# Side-chain swaps in a minibinder against an RNA 2'-phosphotransferase

The target, an RNA 2'-phosphotransferase from an unclassified Caudoviricetes virus (possibly one domain): MKLYHATDFDNLGKILAEGLKPSAGVIYLAESYEKALAFLSLRNVDTIVVLELEVDIEKCTESFDHNEKMFCSLFHFDTCRAWTYDKTIEVDDIDFSKARKYDRK

The starting 86-residue minibinder: MVSPREVRSIIIEALSAFAAMSPEYRKILREVRGADLESLKVFVEKLIEKLEEEIESADYSNRLGRLYFVLKLILEELEEVLRRSQ

Predicted starting complex, target first:
């Protein structure tokens, strides 16, 4: 299943070298580029990269840690679901050809 | 916007696994460490061109393909940083 992860552009080189590692125990995954971007846009990150990942959804846990109603209202989404994955996502499961860069300014 | 120091660091990290196994990439890393932004852009452009040639040849690998796409994103950021410094 294709899921999405937004992170600081500063991390991109390390991700290429080592894969996408959990931070504080988990990796947060979103339904789309726009939803992944929305989760990160509430933080002070100037340049964002959103990665497209191939993940086994059966090995993920749905997260309810975020205020879904607020995200849907603020960003005009119908839904804003998230999952956690507790292991490294290896570079073979990251499609760097589909990574998208966003500048917030 | 990513700072010039941060862009250099991203490039060094991206190349690290390749430099471990290749004298050519080790040489590129040494040049990257000392380069100003204009030189970094030139190094990244030249490396992208080299990878495009390798992708078209029998030497292509998924590993080189991943580096190629990451470098294209890095080049976009370098161009933005340079544009704003003018």
């Amino acid at each position: 299943m294709k899921l999405y992860h937004a992170t600081d552009f500063d991390n991109l080189g390390k991700i290429l070298a080592e894969g996408l590692k959990p931070s504080a125990g988990v990796i947060y995954l979103a339904e789309s580029y726009e939803k992944a971007l929305a989760f990160l846009s509430l933080r002070n990150v100037d340049t964002i990269v959103v990665l497209e990942l191939e993940v086994d959804i059966e090995k993920c846990t749905e997260s309810f840690d975020h205020n879904e109603k607020m995200f849907c209202s603020l960003f005009h989404f119908d839904t804003c679901r998230a999952w956690t994955y507790d292991k490294t996502i290896e570079v073979d499961d990251i499609d760097f050809s589909k990574a998208r860069k966003y500048d917030r300014k | 916007m990513v700072s010039p120091r941060e862009v250099r660091s991203i490039i060094i990290e991206a190349l690290s696994a390749f430099a471990a196994m290749s004298p050519e990439y080790r040489k590129i890393l040494r040049e990257v460490r000392g380069a100003d932004l204009e030189s970094l852009k030139v190094f990244v452009e030249k490396l992208i061109e080299k990878l495009e040639e390798e992708i078209e040849s029998a030497d292509y690998s998924n590993r080189l393909g991943r580096l190629y796409f990451v470098l294209k994103l890095i080049l976009e950021e370098l161009e933005e940083v340079l544009r704003r410094s003018q």

The site comprises a helical stretch of the target from Phe9 to Ala17, a neighboring stretch from Val91 to Asp103, and Thr47. The binder meets it with its N-terminus and helices 1 and 4. Nothing here is measured in a lab; both the structures and the outcomes are computed predictions.

## The face of helix 4 and the N-terminus

The first mutant puts histidine in place of the binder's Val70 and tyrosine in place of Glu80, and is expected to be a much weaker binder. Val70 normally nestles against the target's Leu12, Leu16 and Phe96, while Glu80 lies near its Asp103. No reliable bound arrangement emerges. A polar ring may suit that greasy patch poorly, though either swap could be responsible.

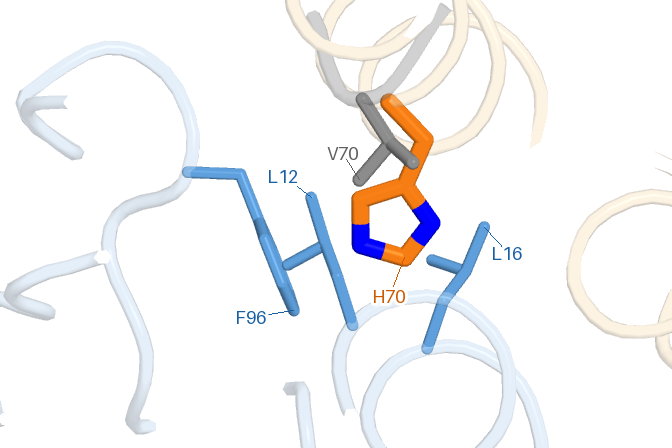
Histidine in place of Val70, overlaid on the earlier pose by target Leu12, Leu16 and Phe96, with old side chains gray, new ones orange and target residues blue. Each close-up shows one of several predicted models, with close polar atoms joined by dashes; the text counts only contacts that most of the models share.

Valine in place of Leu73, with glutamine in place of Ile74, is predicted to be very damaging. Leu73 rests on the target's Phe9 and Leu12, and Ile74 grazes Phe9. The mutant has no dependable placement, perhaps because shortening one side chain and making its neighbor polar removes hydrophobic cover.

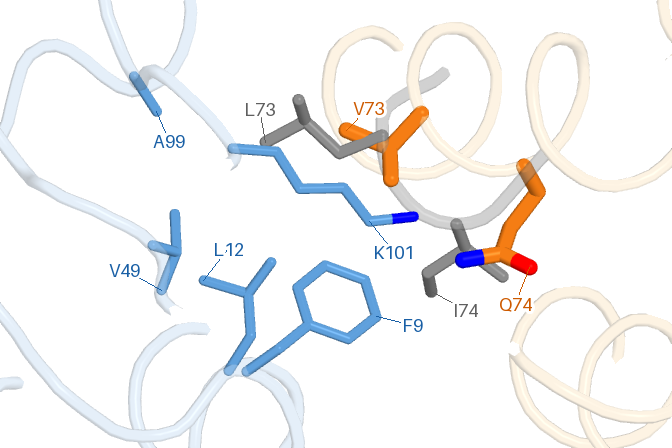
Valine and glutamine in place of Leu73 and Ile74, near target Phe9 and Leu12.

With phenylalanine in place of Leu73 and serine in place of Glu77, a far weaker binder is expected. Glu77 lies against the target's Phe9 and forms a salt bridge with its Lys101, which serine cannot do. The ring may also crowd leucine's spot, but the complex is too uncertain to tell.

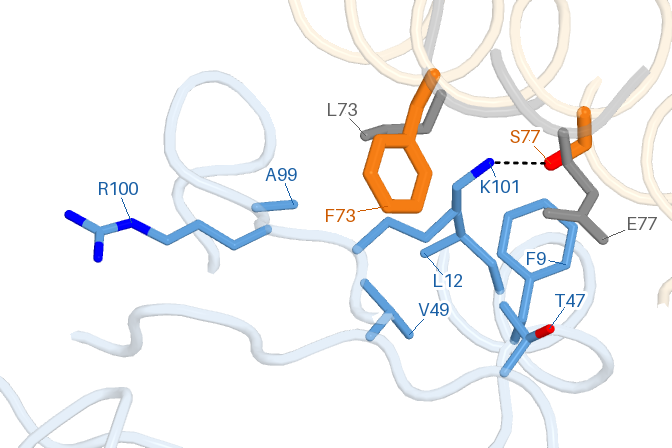
Phenylalanine and serine in place of Leu73 and Glu77, near target Phe9, Leu12 and Lys101.

Leucine in place of Val2 and phenylalanine in place of Arg66 are together predicted to be highly damaging, leaving no convincing complex. Val2 touches the target's Phe9 and Thr47. Arg66 lies along the target's Val91 and Phe96 while pairing with its Asp92; phenylalanine could offer packing, but not the charge.

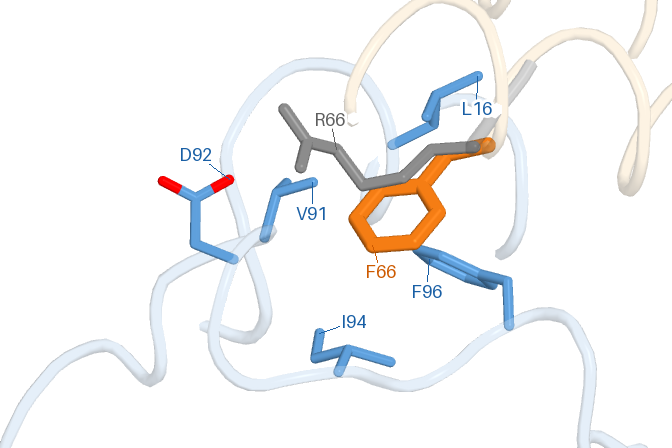
Phenylalanine in place of Arg66, near target Val91, Asp92 and Phe96.

The mutant with asparagine in place of Leu67 and valine in place of Glu80 is expected to bind far more weakly, and its position is unresolved. Removing an acid near the target's Asp103 looks harmless on paper. Asparagine, however, is probably a poor partner for the target's Leu16, which Leu67 covers.

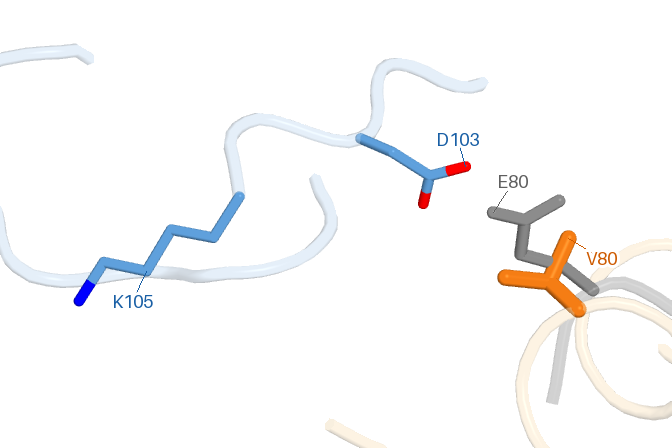
Valine in place of Glu80, near target Asp103 and Lys105.

## Helix 1 and its partners on helix 4

Valine in place of Glu13, paired with phenylalanine in place of Glu77, is predicted to be very damaging. Val13 still meets the target's Gly13 and Lys14, but without a negative charge. Phe77 keeps the target's Phe9 and loses its Lys101, salt bridge included, while the binder's Val2 slips off Phe9. Losing two acids beside lysines plausibly explains the result.

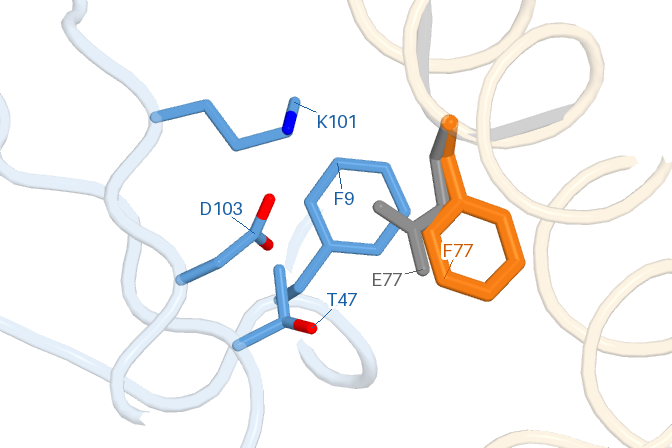
Phenylalanine in place of Glu77, near target Phe9, Lys101 and Asp103.

A much weaker binder is expected from valine in place of Arg66 and methionine in place of Phe69. Valine cannot pair with the target's Asp92, and methionine lacks the flat ring that Phe69 lays on its Phe96 and Ser97. With no trustworthy pose, the new contacts are unknown.

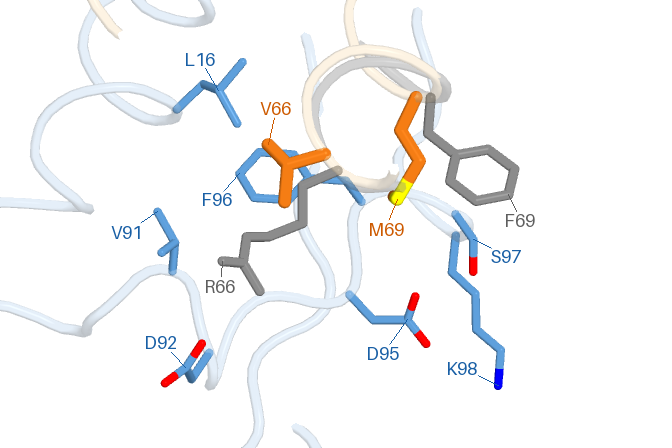
Valine and methionine in place of Arg66 and Phe69, overlaid on the earlier pose near target Asp92, Phe96 and Ser97.

Putting leucine in place of Glu6 and aspartate in place of Glu77 is predicted to be severely damaging, with no clear docking. Leucine removes a like charge beside the target's Asp10, and aspartate keeps its charge, so both swaps sound mild. Possibly the shorter acid cannot span the target's Phe9 and Lys101.

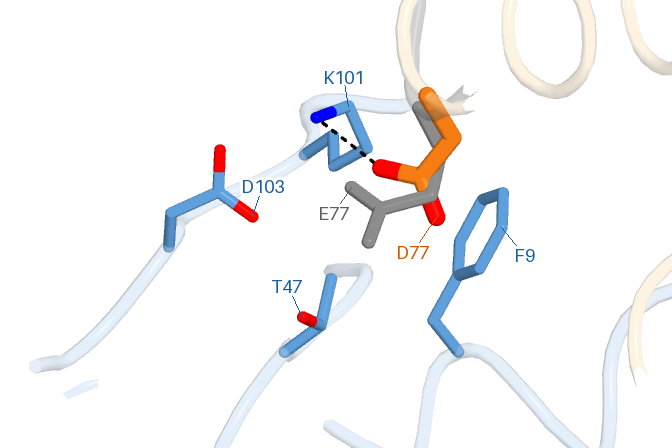
Aspartate in place of Glu77, near target Phe9 and Lys101.

Tyrosine in place of Leu73, again with aspartate in place of Glu77, is expected to give a far weaker binder. No credible complex forms. Both original residues lean on the target's Phe9, so a bulkier ring beside a shorter acid could upset the fit there.

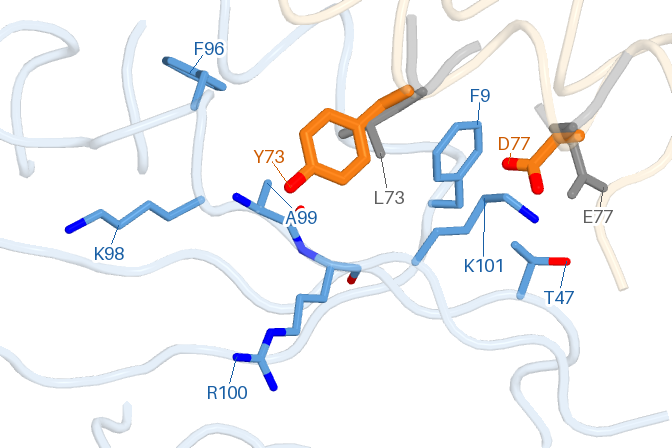
Tyrosine and aspartate in place of Leu73 and Glu77, overlaid on the earlier pose near target Phe9 and Lys101.

Leucine in place of both Met1 and Glu13 is predicted to be damaging. Like methionine, Leu1 only brushes the target. Leu13 keeps the target's Gly13 but loses Lys14, and the binder's Val2 leaves Phe9. An acid may be the better neighbor for that lysine.

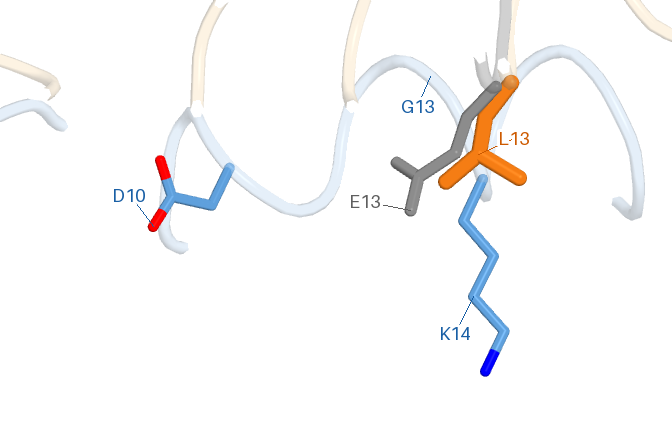
Leucine in place of Glu13, near target Gly13 and Lys14.

With methionine in place of Leu67 and serine in place of Phe69, the mutant is expected to be a much weaker binder. Met67 hardly reaches the target's Leu16, and Ser69 keeps Phe96 but not Ser97. The binder's Val2 and Leu73 also lose the target's Phe9, suggesting a general loosening of the hydrophobic packing.

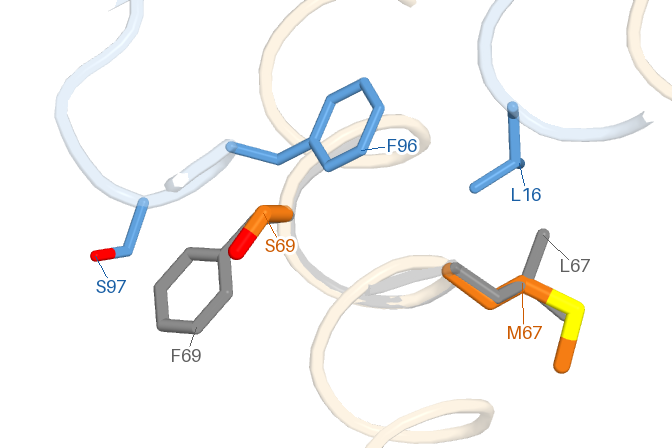
Methionine and serine in place of Leu67 and Phe69, near target Leu16, Phe96 and Ser97.

Serine in place of Met1 plus aspartate in place of Glu13 is predicted to be advantageous. Where methionine only skimmed the surface, Ser1 makes a backbone hydrogen bond to the target's Thr47. Asp13 retains the target's Gly13 and Lys14, and stays negative. Either swap may supply the gain. Val2 leaves the target's Phe9 here too, so that contact seems dispensable. This becomes the best design so far, and the next mutant inherits both swaps.

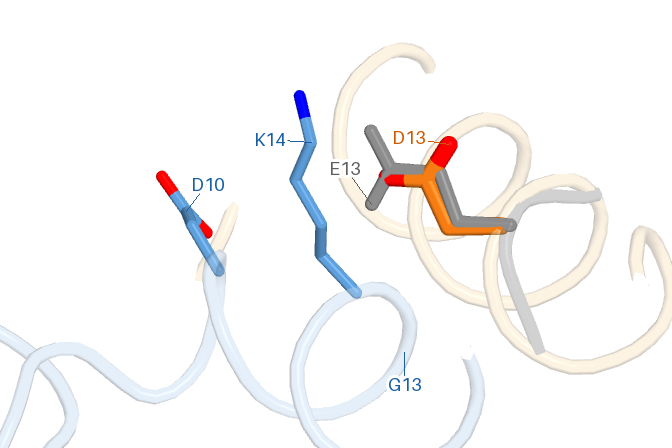
Aspartate in place of Glu13, near target Asp10, Gly13 and Lys14.

Lysine in place of Asp13, with leucine in place of Phe69, is predicted to be very damaging. Lys13 keeps the old contacts and adds a salt bridge to the target's Glu18, while Leu69 still touches its Phe96 and Ser97. The contacts alone don't explain this; a positive charge beside the target's Lys14, or the missing ring, might.

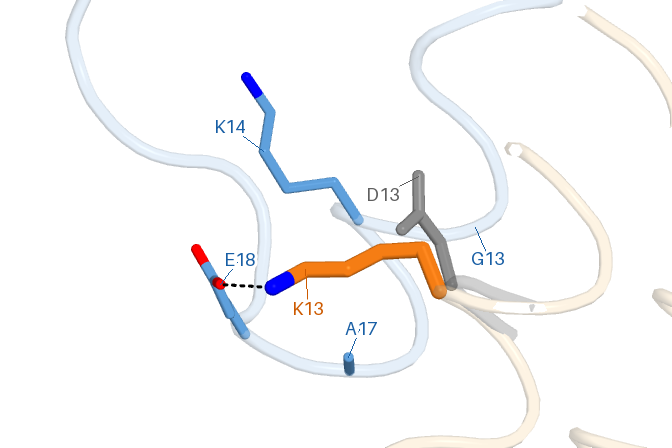
Lysine in place of Asp13, near target Gly13, Lys14 and Glu18.

## The two ends of helix 4 and the rim

Asparagine in place of the binder's Ala17 and arginine in place of Glu80 are expected to make a far weaker binder, with no settled pose. In the best design so far, Glu80 forms a salt bridge with the target's Lys101, and arginine would give that up, although it could pair with Asp103. Asparagine may also crowd the target's Ala17, which the binder's alanine just grazes.

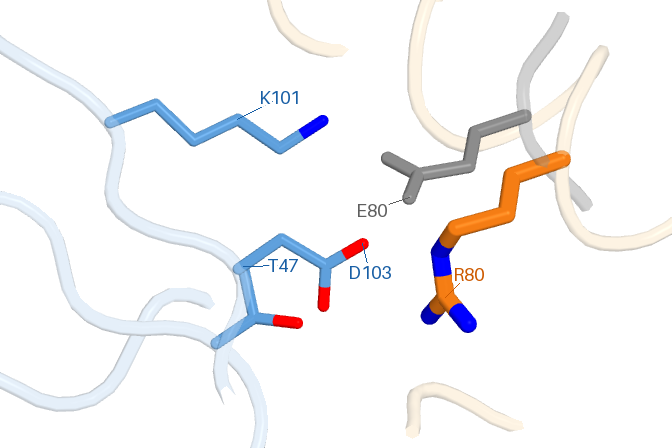
Arginine in place of Glu80, near target Lys101 and Asp103.

Tyrosine in place of Glu6 and tryptophan in place of Arg84 are predicted to be tolerated, with little net change. Tyr6 rests on the target's Asp10 without the charge repulsion, and Trp84, like arginine, scarcely meets its Lys105. Ser1 loses its hydrogen bond. These edge positions appear permissive, but neither swap is kept.

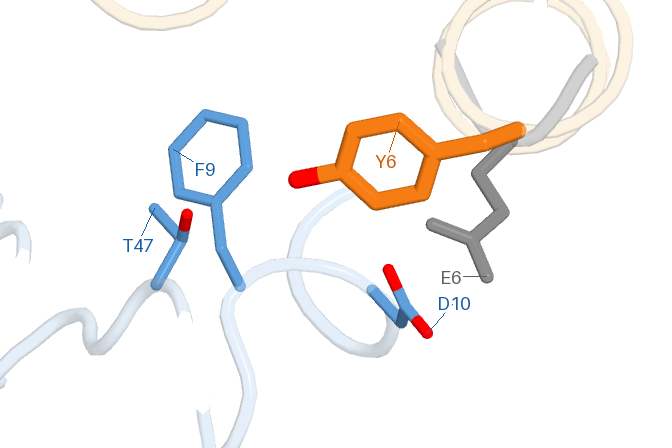
Tyrosine in place of Glu6, near target Phe9 and Asp10.

Glycine in place of Arg66, with tyrosine in place of Arg84, is predicted to be highly damaging. Gly66 gives up the target's Asp92 and Val91 and only skims Phe96, while Tyr84 makes no lasting contact. The interface shifts: the binder's Arg63 gains a hydrogen bond to the target's Leu16 backbone, but Leu73 loses Leu12, and the polar links from Ser1 and Glu80 disappear. Losing Arg66 is the likelier cause, especially as glycine also tends to destabilize helices.

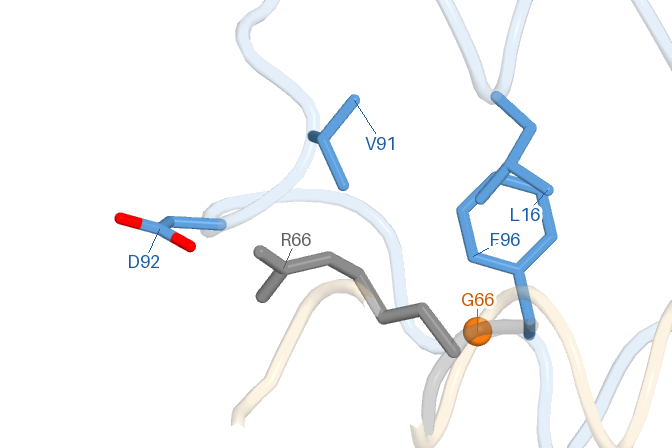
Glycine in place of Arg66, near target Val91, Asp92 and Phe96.

The mutant carrying glutamate in place of Ser1 and tyrosine in place of Leu73 is expected to be a much weaker binder, and cannot be placed reliably. Glutamate might disturb the hydrogen bond to the target's Thr47, and an aromatic ring may again be too bulky against its Phe9 and Leu12.

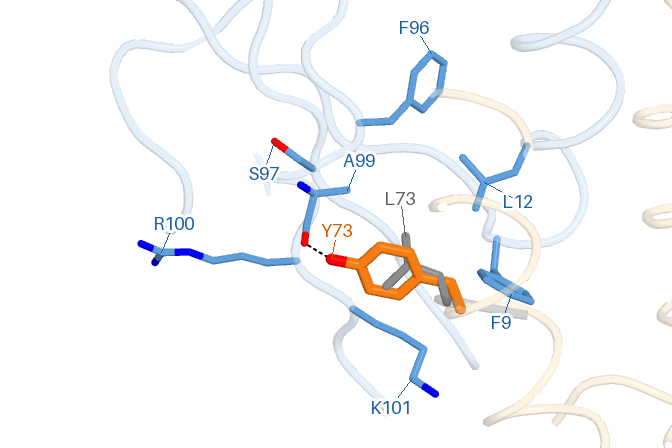
Tyrosine in place of Leu73, near target Phe9 and Leu12.

With glutamate in place of Phe43 and lysine in place of Glu80, a stronger binder is expected. Position 43, on helix 3, has no regular target contact either way. Lys80 trades the salt bridge with the target's Lys101 for one with Asp103, though it now shares Lys101's charge. The binder's Leu73 and Glu76 gain packing on Lys101, and Ile74 on Phe9. The new pairing plausibly helps, but the arginine mutant shows that a positive charge here is no guarantee, and Glu43 could act indirectly. Both swaps enter the best design so far.

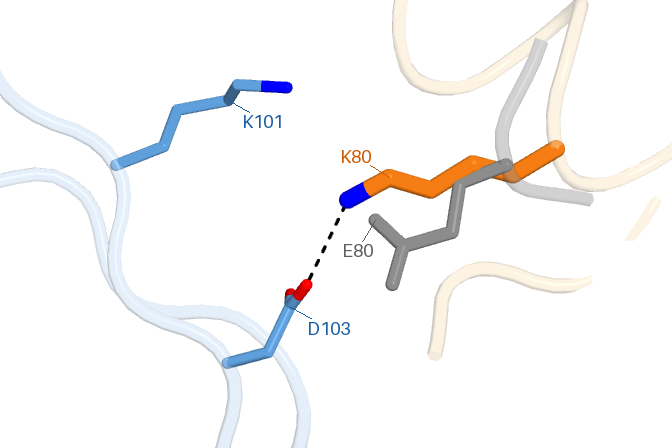
Lysine in place of Glu80, near target Lys101 and Asp103.

Valine in place of Arg66 and glycine in place of Leu73 are predicted to be very damaging, leaving no believable complex. Valine cannot bridge to the target's Asp92, and glycine has no side chain to cover its Phe9, Leu12 and Lys101, so two anchors probably go at once.

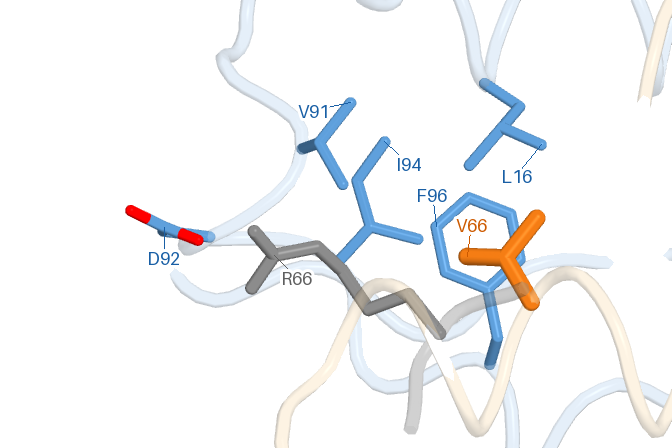
Valine in place of Arg66, near target Val91, Asp92 and Phe96.

## The whole interface

The best design overall carries Ser1, Asp13, Glu43 and Lys80, and is expected to be a much stronger binder than the start: SVSPREVRSIIIDALSAFAAMSPEYRKILREVRGADLESLKVEVEKLIEKLEEEIESADYSNRLGRLYFVLKLILEELEKVLRRSQ

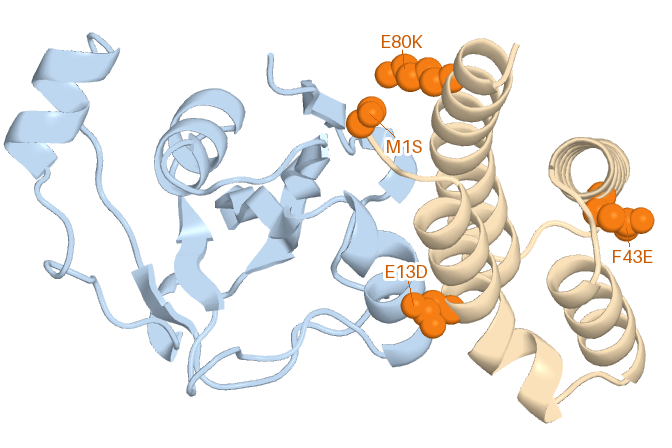
The final complex, target pale blue and binder pale orange, with changed side chains as orange spheres.

Every mutant carries two swaps, so preferences at single positions are inferences. The predictions favor a hydrophobic stripe on helix 4: Leu67, Val70, Leu73 and Ile74 over the target's Phe9, Leu12 and Leu16, with the Phe69 ring on its Phe96. On helix 1, Ile10 adds cover for the target's Phe9, and a short acid at position 13 suits its Gly13 and Lys14.

Around that stripe, they favor long, matched charges: the binder's Arg66 for the target's Asp92, Glu76 and Glu77 for Lys101, and Lys80 for Asp103. Binder positions 6 and 84 appear flexible, and Ser1's hydrogen bond is not evident in the final model.

The swaps to avoid, by these predictions, are polar residues in the stripe, anything smaller or aromatic at position 73, loss of the Phe69 ring, non-acidic residues at position 13, and replacement of Arg66 or Glu77, even by aspartate in the latter case.